Replacements in a nanobody against a Eubacteriales N-acetyltransferase

The target was an N-acetyltransferase from Eubacteriales, possibly one domain of it: MEITFDDITLRDYRLSDVEDEVRWTNEDTAWFYSDTPWGKLEPADPGELREDMLQIISELPDIRWRFEIETAGRHIGMVSSYYLDENFEPTPWASIDQHKNAQENSSVRGLGVEICEMDFWGRGIGGKALKALMEYYRGWGEHRFILETWSGNTRMLGCARKLGFTQVKRRKGAYTVDGKKYDGLVLEKCI

The starting binder was a 124-residue nanobody: QVQLQESGGGLVQAGGSLRLSCTTSGFPFTRYTDSWFRQAPGEEREFVGAIGSYSDDTDYADSVKGRFTISRDNAKNTFYLQMNSLKTEDTAVYYCAKSRRYSDEELIPWMSYWGQGTQVTVSS

Structure prediction before any mutation:
Amino acid sequence: MEITFDDITLRDYRLSDVEDEVRWTNEDTAWFYSDTPWGKLEPADPGELREDMLQIISELPDIRWRFEIETAGRHIGMVSSYYLDENFEPTPWASIDQHKNAQENSSVRGLGVEICEMDFWGRGIGGKALKALMEYYRGWGEHRFILETWSGNTRMLGCARKLGFTQVKRRKGAYTVDGKKYDGLVLEKCI
Amino acid sequence: QVQLQESGGGLVQAGGSLRLSCTTSGFPFTRYTDSWFRQAPGEEREFVGAIGSYSDDTDYADSVKGRFTISRDNAKNTFYLQMNSLKTEDTAVYYCAKSRRYSDEELIPWMSYWGQGTQVTVSS
Repeated sequence: MEITFDDITLRDYRLSDVEDEVRWTNEDTAWFYSDTPWGKLEPADPGELREDMLQIISELPDIRWRFEIETAGRHIGMVSSYYLDENFEPTPWASIDQHKNAQENSSVRGLGVEICEMDFWGRGIGGKALKALMEYYRGWGEHRFILETWSGNTRMLGCARKLGFTQVKRRKGAYTVDGKKYDGLVLEKCI
Repeated sequence: QVQLQESGGGLVQAGGSLRLSCTTSGFPFTRYTDSWFRQAPGEEREFVGAIGSYSDDTDYADSVKGRFTISRDNAKNTFYLQMNSLKTEDTAVYYCAKSRRYSDEELIPWMSYWGQGTQVTVSS
């Protein structure tokens, strides 16, 4: 599947993408630590990742949960989604029917975006990719979307504001970064 | 189809021990970060601990260090939380999760799979 929006393409994963994902996980990791400075990125084994992606590609659901981002002929990152309940907690996976949209699963659609190639930062590509992803789910009858971030992620907060997201929940002091407390933020857009 | 199911919850006296299990299925033979979280009544879900992929590196919340131990048995597709020296403050619903990205205090939600939860109650 392929979705064209402005100068970007959202597309299904290809096995040739394994090389980029391994590099982004093992070497070019700034995309992760800029979003998740408290985290520890586990090194990827190329052979294991390839086997995983073969299985995932063979079993793609009708309603996708992940797309790769391409622009200017370059693979630069991904968008993804997940399910949250009415309290913005993860919906237990055993209760999810992948043939149903988020509303039919008594859930709301959480969204994620990663621009893994740093030379593509600051060009509004993340915002375009999120907008394209929301339009994809609107085609499935979904209208509510969540972005989860933290109070120190000024780039994501600026992106979310431009897209019309508003804060609906604050997890006070949820993260510690360099000895300083930051909040977890739940942002919502209805379309 | 990917599934996770916690088991081993229950009622235990303070100072006692309990072992939780997370049985998984439908995951490829790939490595994931295996994690435990908990949520007490009226509180936010909080990180308990994680064990990394093949390296067996572990990390724990300060409130449980030295008392809780994460381990796994890949042959059984199961990972565990051994809880010793339990306190009434450990009373919560405990959730297992698997993620492709390791995080000390927060899983990346779109890269993570969560179980249904199991109740642990520690009486004084």

The site included a target loop from T36 to P43, a helix carrying E48, D52 and I56, strands bearing Y82, E114 and E148, and the stretch from F88 to W93. At the start, the binder's CDR1 lay against the helix, CDR2 hydrogen bonded to target E42, CDR3 reached the loop and strands, and the framework met target E89, W93 and R171.

Residues are numbered sequentially along each chain, not by an antibody scheme. All structures and binding effects here were predicted by computation, and none was measured in a lab. Each step was made on the best design so far, which I call the working design.

The first step was P109R in CDR3, where the proline had packed against target Y82. The prediction was that this variant would gain a great deal of affinity, and it became the working design. The arginine only grazed target Y82 and E148, but CDR1 gained contacts with target D52, M53 and I56. A positive charge near E148 or a freer backbone may have helped, though the local contacts hardly explained so large a gain.

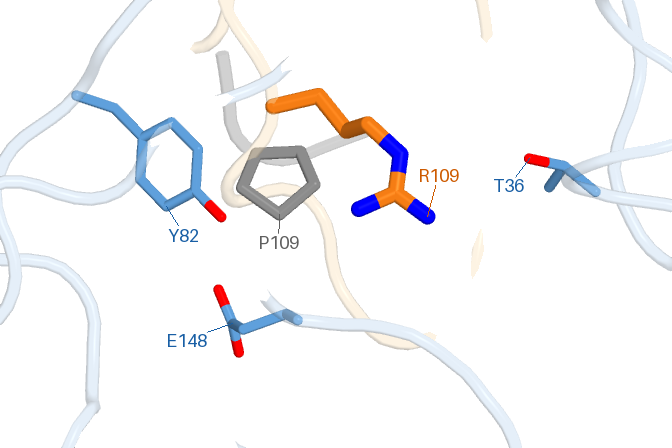
P109R, with the old side chain in gray, the new one in orange, and target T36, Y82 and E148 in blue. Throughout, dashed lines are the polar contacts of just the one model drawn; the text follows the consensus of the predictions, so the two can differ.

Next came P28L in CDR1, replacing a proline that rested on target I56. The computed strength of binding shrank sharply. Leucine lay against target Q55 instead, while binder F29 lost target M53 and binder T30 lost its backbone hydrogen bond to target D52. The rigid proline probably helped hold CDR1 against the helix.

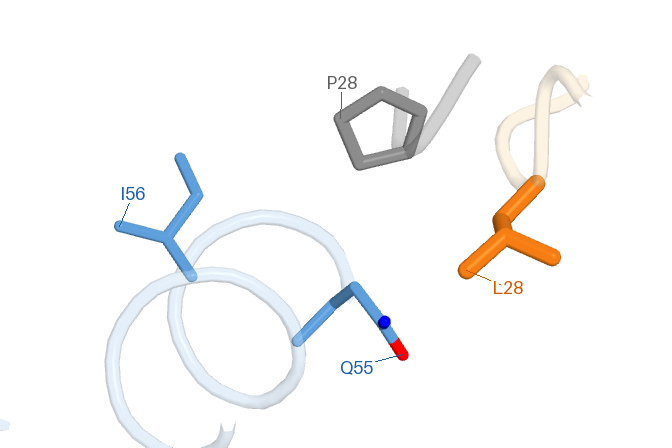
P28L beside target Q55 and I56.

I108L changed a CDR3 residue that only brushed target P90. This form of the binder was predicted to grip the target far less tightly. No reliable bound structure emerged, so contacts could not explain why such a conservative replacement cost so much.

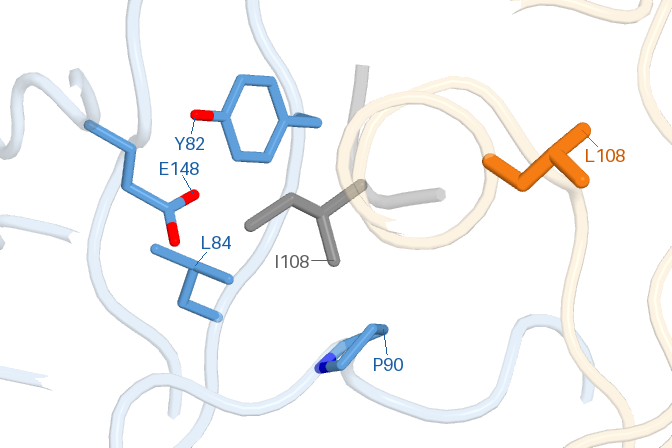
I108L laid onto the earlier design's pose, near target Y82, L84, P90 and E148.

R109G removed the CDR3 side chain that grazed target Y82 and E148. The prediction classed it as affinity-reducing. Glycine kept only a faint contact with Y82, and the backbone hydrogen bond from binder T30 to target D52 went. This suggested that arginine offered something beyond the removal of proline.

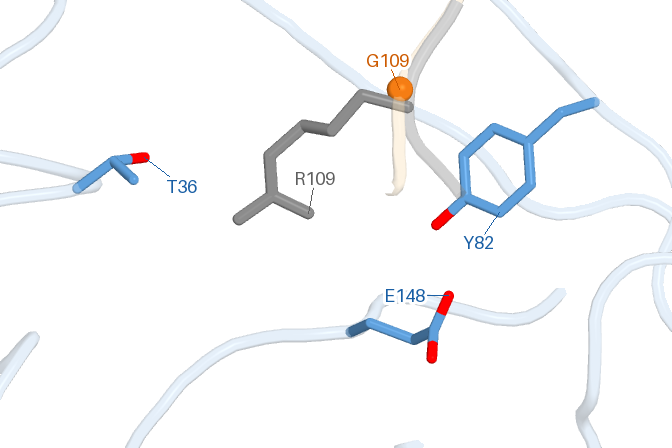
R109G with target T36, Y82 and E148.

F29W enlarged a CDR1 ring that sat against target D52, M53 and I56. Modelled binding trailed far behind that of the working design. Tryptophan kept I56 and reached target W65, but left D52 and M53. Contacts shifted elsewhere too, with binder Y54 losing hydrogen bonds to target D45 and E48. The larger ring probably could not sit where phenylalanine had.

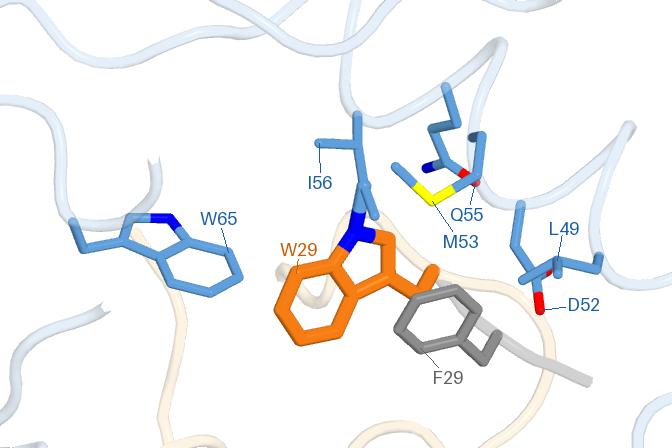
F29W among target D52, M53, I56 and W65.

R109Y put an aromatic ring in place of the CDR3 arginine near target Y82 and E148. The variant was predicted to lose affinity. Tyrosine leaned on target P90 instead, and binder P28 came off target I56. As with glycine, the missing positive charge in an acidic neighbourhood was a plausible cause.

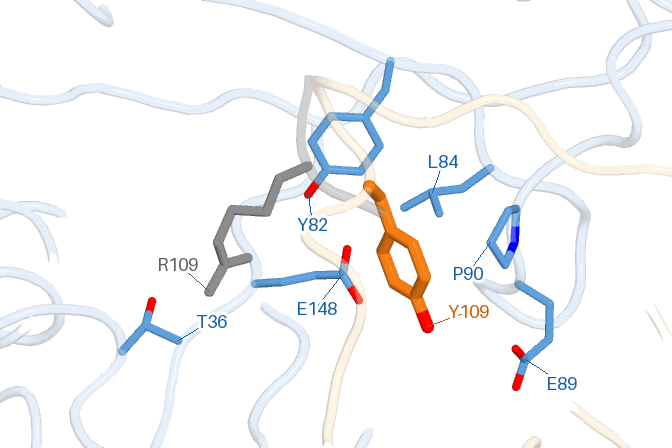
R109Y near target Y82, E89, P90 and E148.

The next step combined P28T and F29L in CDR1 with I108G in CDR3. The proline had touched target I56, the phenylalanine D52, M53 and I56, and the isoleucine, faintly, P90. For this variant, the predicted strength of binding fell. Threonine hydrogen bonded to target Q55, leucine kept only I56, and glycine made no lasting contact. Thinner packing on the helix may have mattered, but the effects could not be separated.

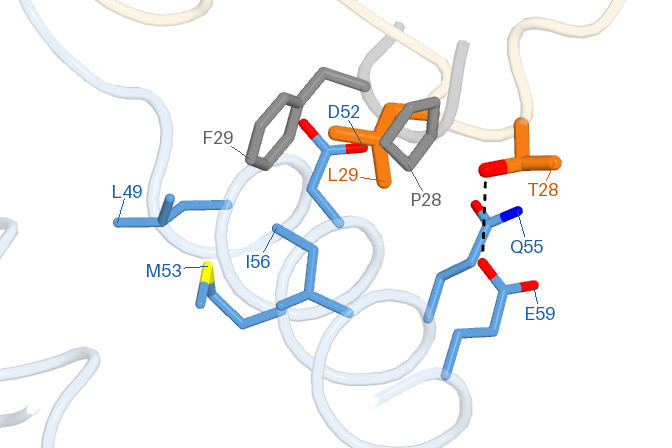
F29L and P28T with target D52, M53, Q55 and I56.

Y113H altered the end of CDR3, where tyrosine lay against target W93. The modelled grip on the target was much looser. Histidine still met W93, but CDR1 lost contacts with target D52, M53 and I56. Perhaps the smaller, more polar ring supported W93 less well and let the binder shift.

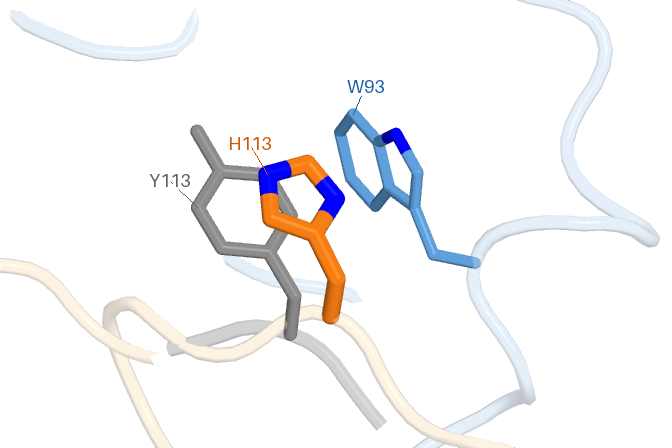
Y113H beside target W93.

R101Y replaced a CDR3 arginine that formed a salt bridge with target E21 and a backbone hydrogen bond with E42, and lay close to target R66. It was computed to be affinity-enhancing and joined P109R in the working design. Tyrosine settled on target L41, and binder S55 gained a hydrogen bond to E42. Hydrophobic packing and relief from repulsion by R66 probably outweighed the lost salt bridge.

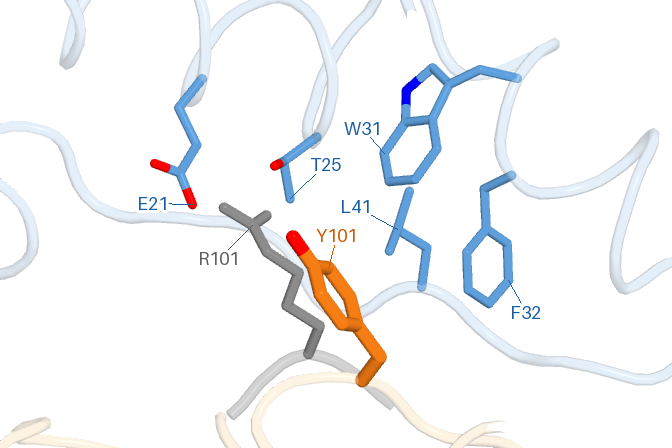
R101Y with target E21, W31, F32 and L41.

S55Y in CDR2 came together with Y102N and Y113I in CDR3. Binder S55 had hydrogen bonded to target E42, Y102 had held target K40 through packing and a backbone hydrogen bond, and Y113 had rested on target W93. Predicted binding fell short of the working design's. Y55 merely skimmed target P43, N102 touched K40 and E42 without the backbone bond, and I113 stayed on W93. The lost hydrogen bonds may have contributed, though no single replacement could be blamed.

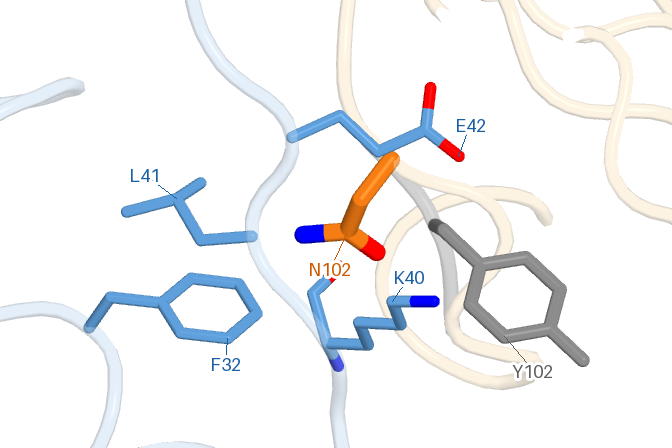
Y102N with target F32, K40, L41 and E42.

W110R exchanged a CDR3 tryptophan that lay on target S80. The prediction was that the variant would suffer a large loss of affinity. Arginine packed against target Y82 and formed a salt bridge with target E114. Those contacts looked favorable and did not explain the result, although burying a charge in place of a large ring can be costly.

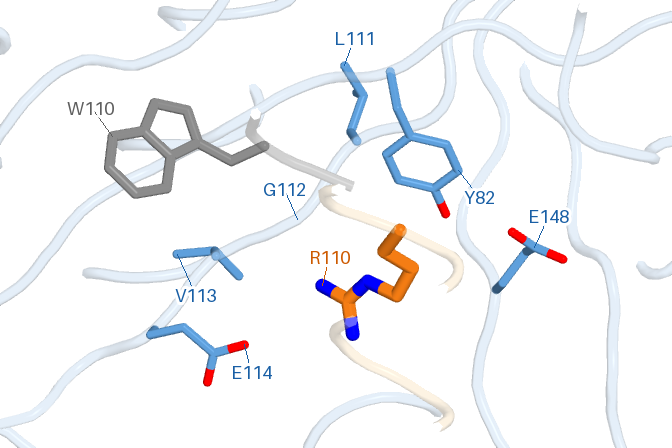
W110R, with the old binder laid onto the new pose, near target Y82, G112 and E114.

S103L enlarged a CDR3 serine in light contact with target T36, W38 and G39. The computed strength of binding dropped steeply. The variant could not be placed on the target with confidence, so crowding against that loop was only a guess.

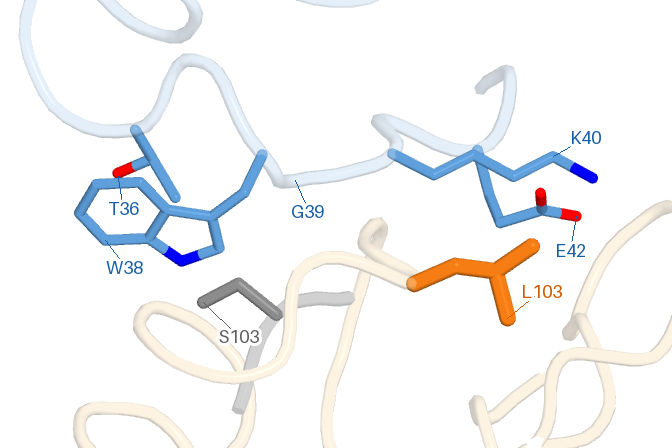
S103L laid onto the earlier design's pose, beside target T36, W38 and G39.

G52K and S55T in CDR2 were then tried with Y101L in CDR3. The glycine had grazed target E42, the serine had hydrogen bonded to it, and the tyrosine had covered target L41. This form was predicted to hold the target less tightly. Lysine lay against E42, but neither T55 nor L101 kept a stable contact. New salt bridges to target K40 and D52 elsewhere apparently did not make up for the combined losses.

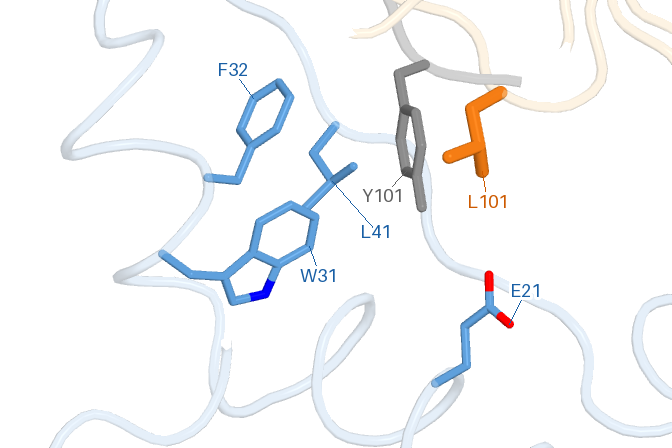
Y101L with target E21, W31, F32 and L41.

T33A trimmed a CDR1 threonine that just reached target E42. The prediction classed it as roughly affinity-neutral, and it was not kept. Alanine made no persistent contact, and the hydrogen bonds from binder S55 to target E42 and binder D104 to target W38 disappeared, suggesting that neither was essential.

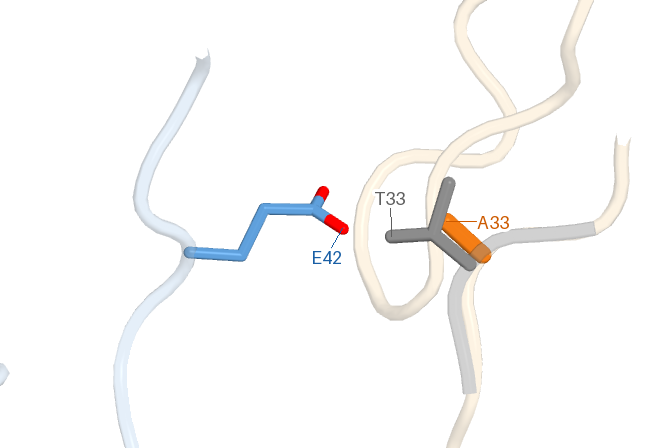
T33A beside target E42.

Another step combined G52S in CDR2 with D104T and W110R in CDR3. The glycine had brushed target E42, the aspartate had hydrogen bonded to target W38, and the tryptophan had rested on target S80. Predicted binding surpassed that of the working design, and all three were carried forward. S52 hydrogen bonded to E42 in place of binder S55, T104 only skimmed W38, and R110 again met target Y82 and E114. Since W110R alone had done badly, one or both partners evidently changed the balance, perhaps by anchoring the target loop differently.

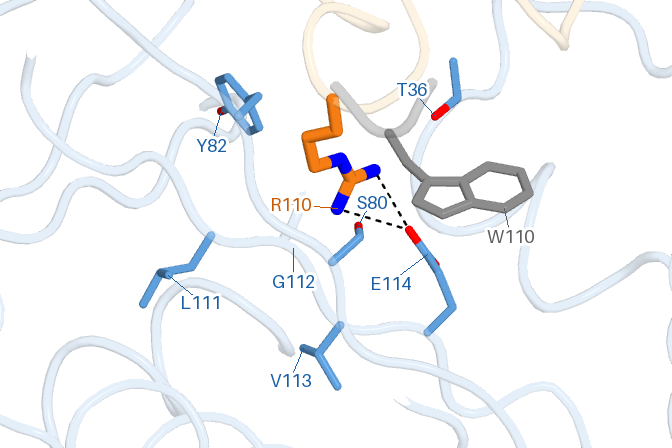
W110R with target S80, Y82 and E114.

Y101F removed the hydroxyl from a CDR3 ring that by then lay on target W31, F32 and L41. The variant was predicted to keep about the same affinity and was not adopted. Phenylalanine retained F32, while binder Y54 gained a contact with target E42 and binder R109 lost a hydrogen bond to the backbone of target F88. The ring seemed to matter more than its hydroxyl.

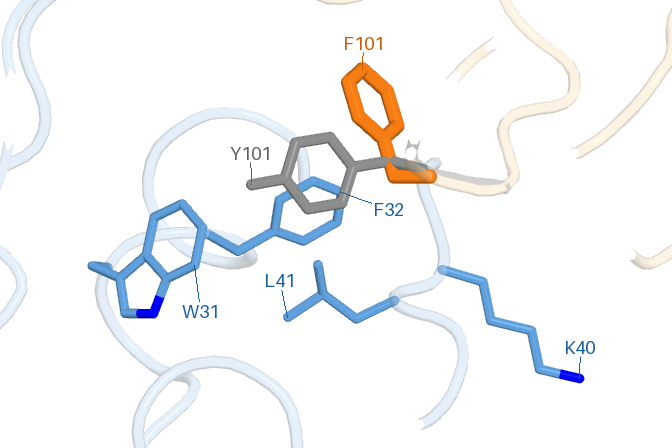
Y101F with target W31, F32, K40 and L41.

The best design overall carried G52S, R101Y, D104T, P109R and W110R. It had a confidently modelled interface and was predicted to bind far better than the start.

Its sequence was: QVQLQESGGGLVQAGGSLRLSCTTSGFPFTRYTDSWFRQAPGEEREFVGAISSYSDDTDYADSVKGRFTISRDNAKNTFYLQMNSLKTEDTAVYYCAKSRYYSTEELIRRMSYWGQGTQVTVSS

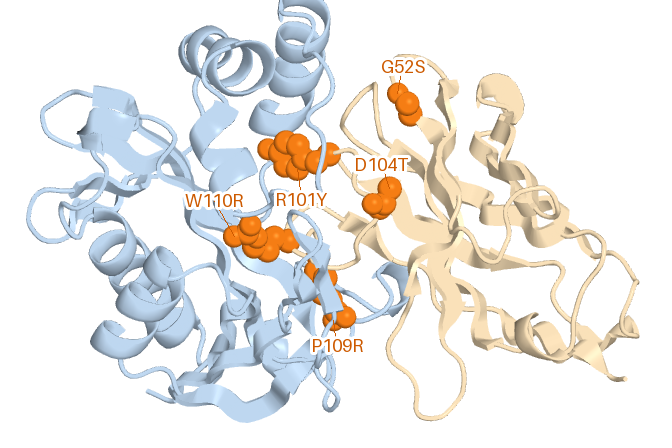
The whole final complex, with the target in pale blue, the binder in pale orange, and side chains that differ from the start as orange spheres.

For this target, the predictions favored a CDR3 that brought positive charge to the acidic residues on and near the strands. Binder R109 ended up salt-bridged to target E89 and E148, and it outperformed proline, glycine and tyrosine. Binder R110 paired with target E114, but was favored only alongside S52 and T104. At binder position 101, an aromatic ring facing target W31, F32 and L41 was preferred, with tyrosine beating arginine.

Around that core, the favored design kept binder P28 and F29 on the target helix, small hydroxyl side chains at 52 and 53 for target E42, and Y113 and the W114 backbone against target W93. The replacements to avoid, on these predictions, were leucine at 28, 103 or 108, tryptophan at 29, histidine at 113, and arginine at 110 on its own.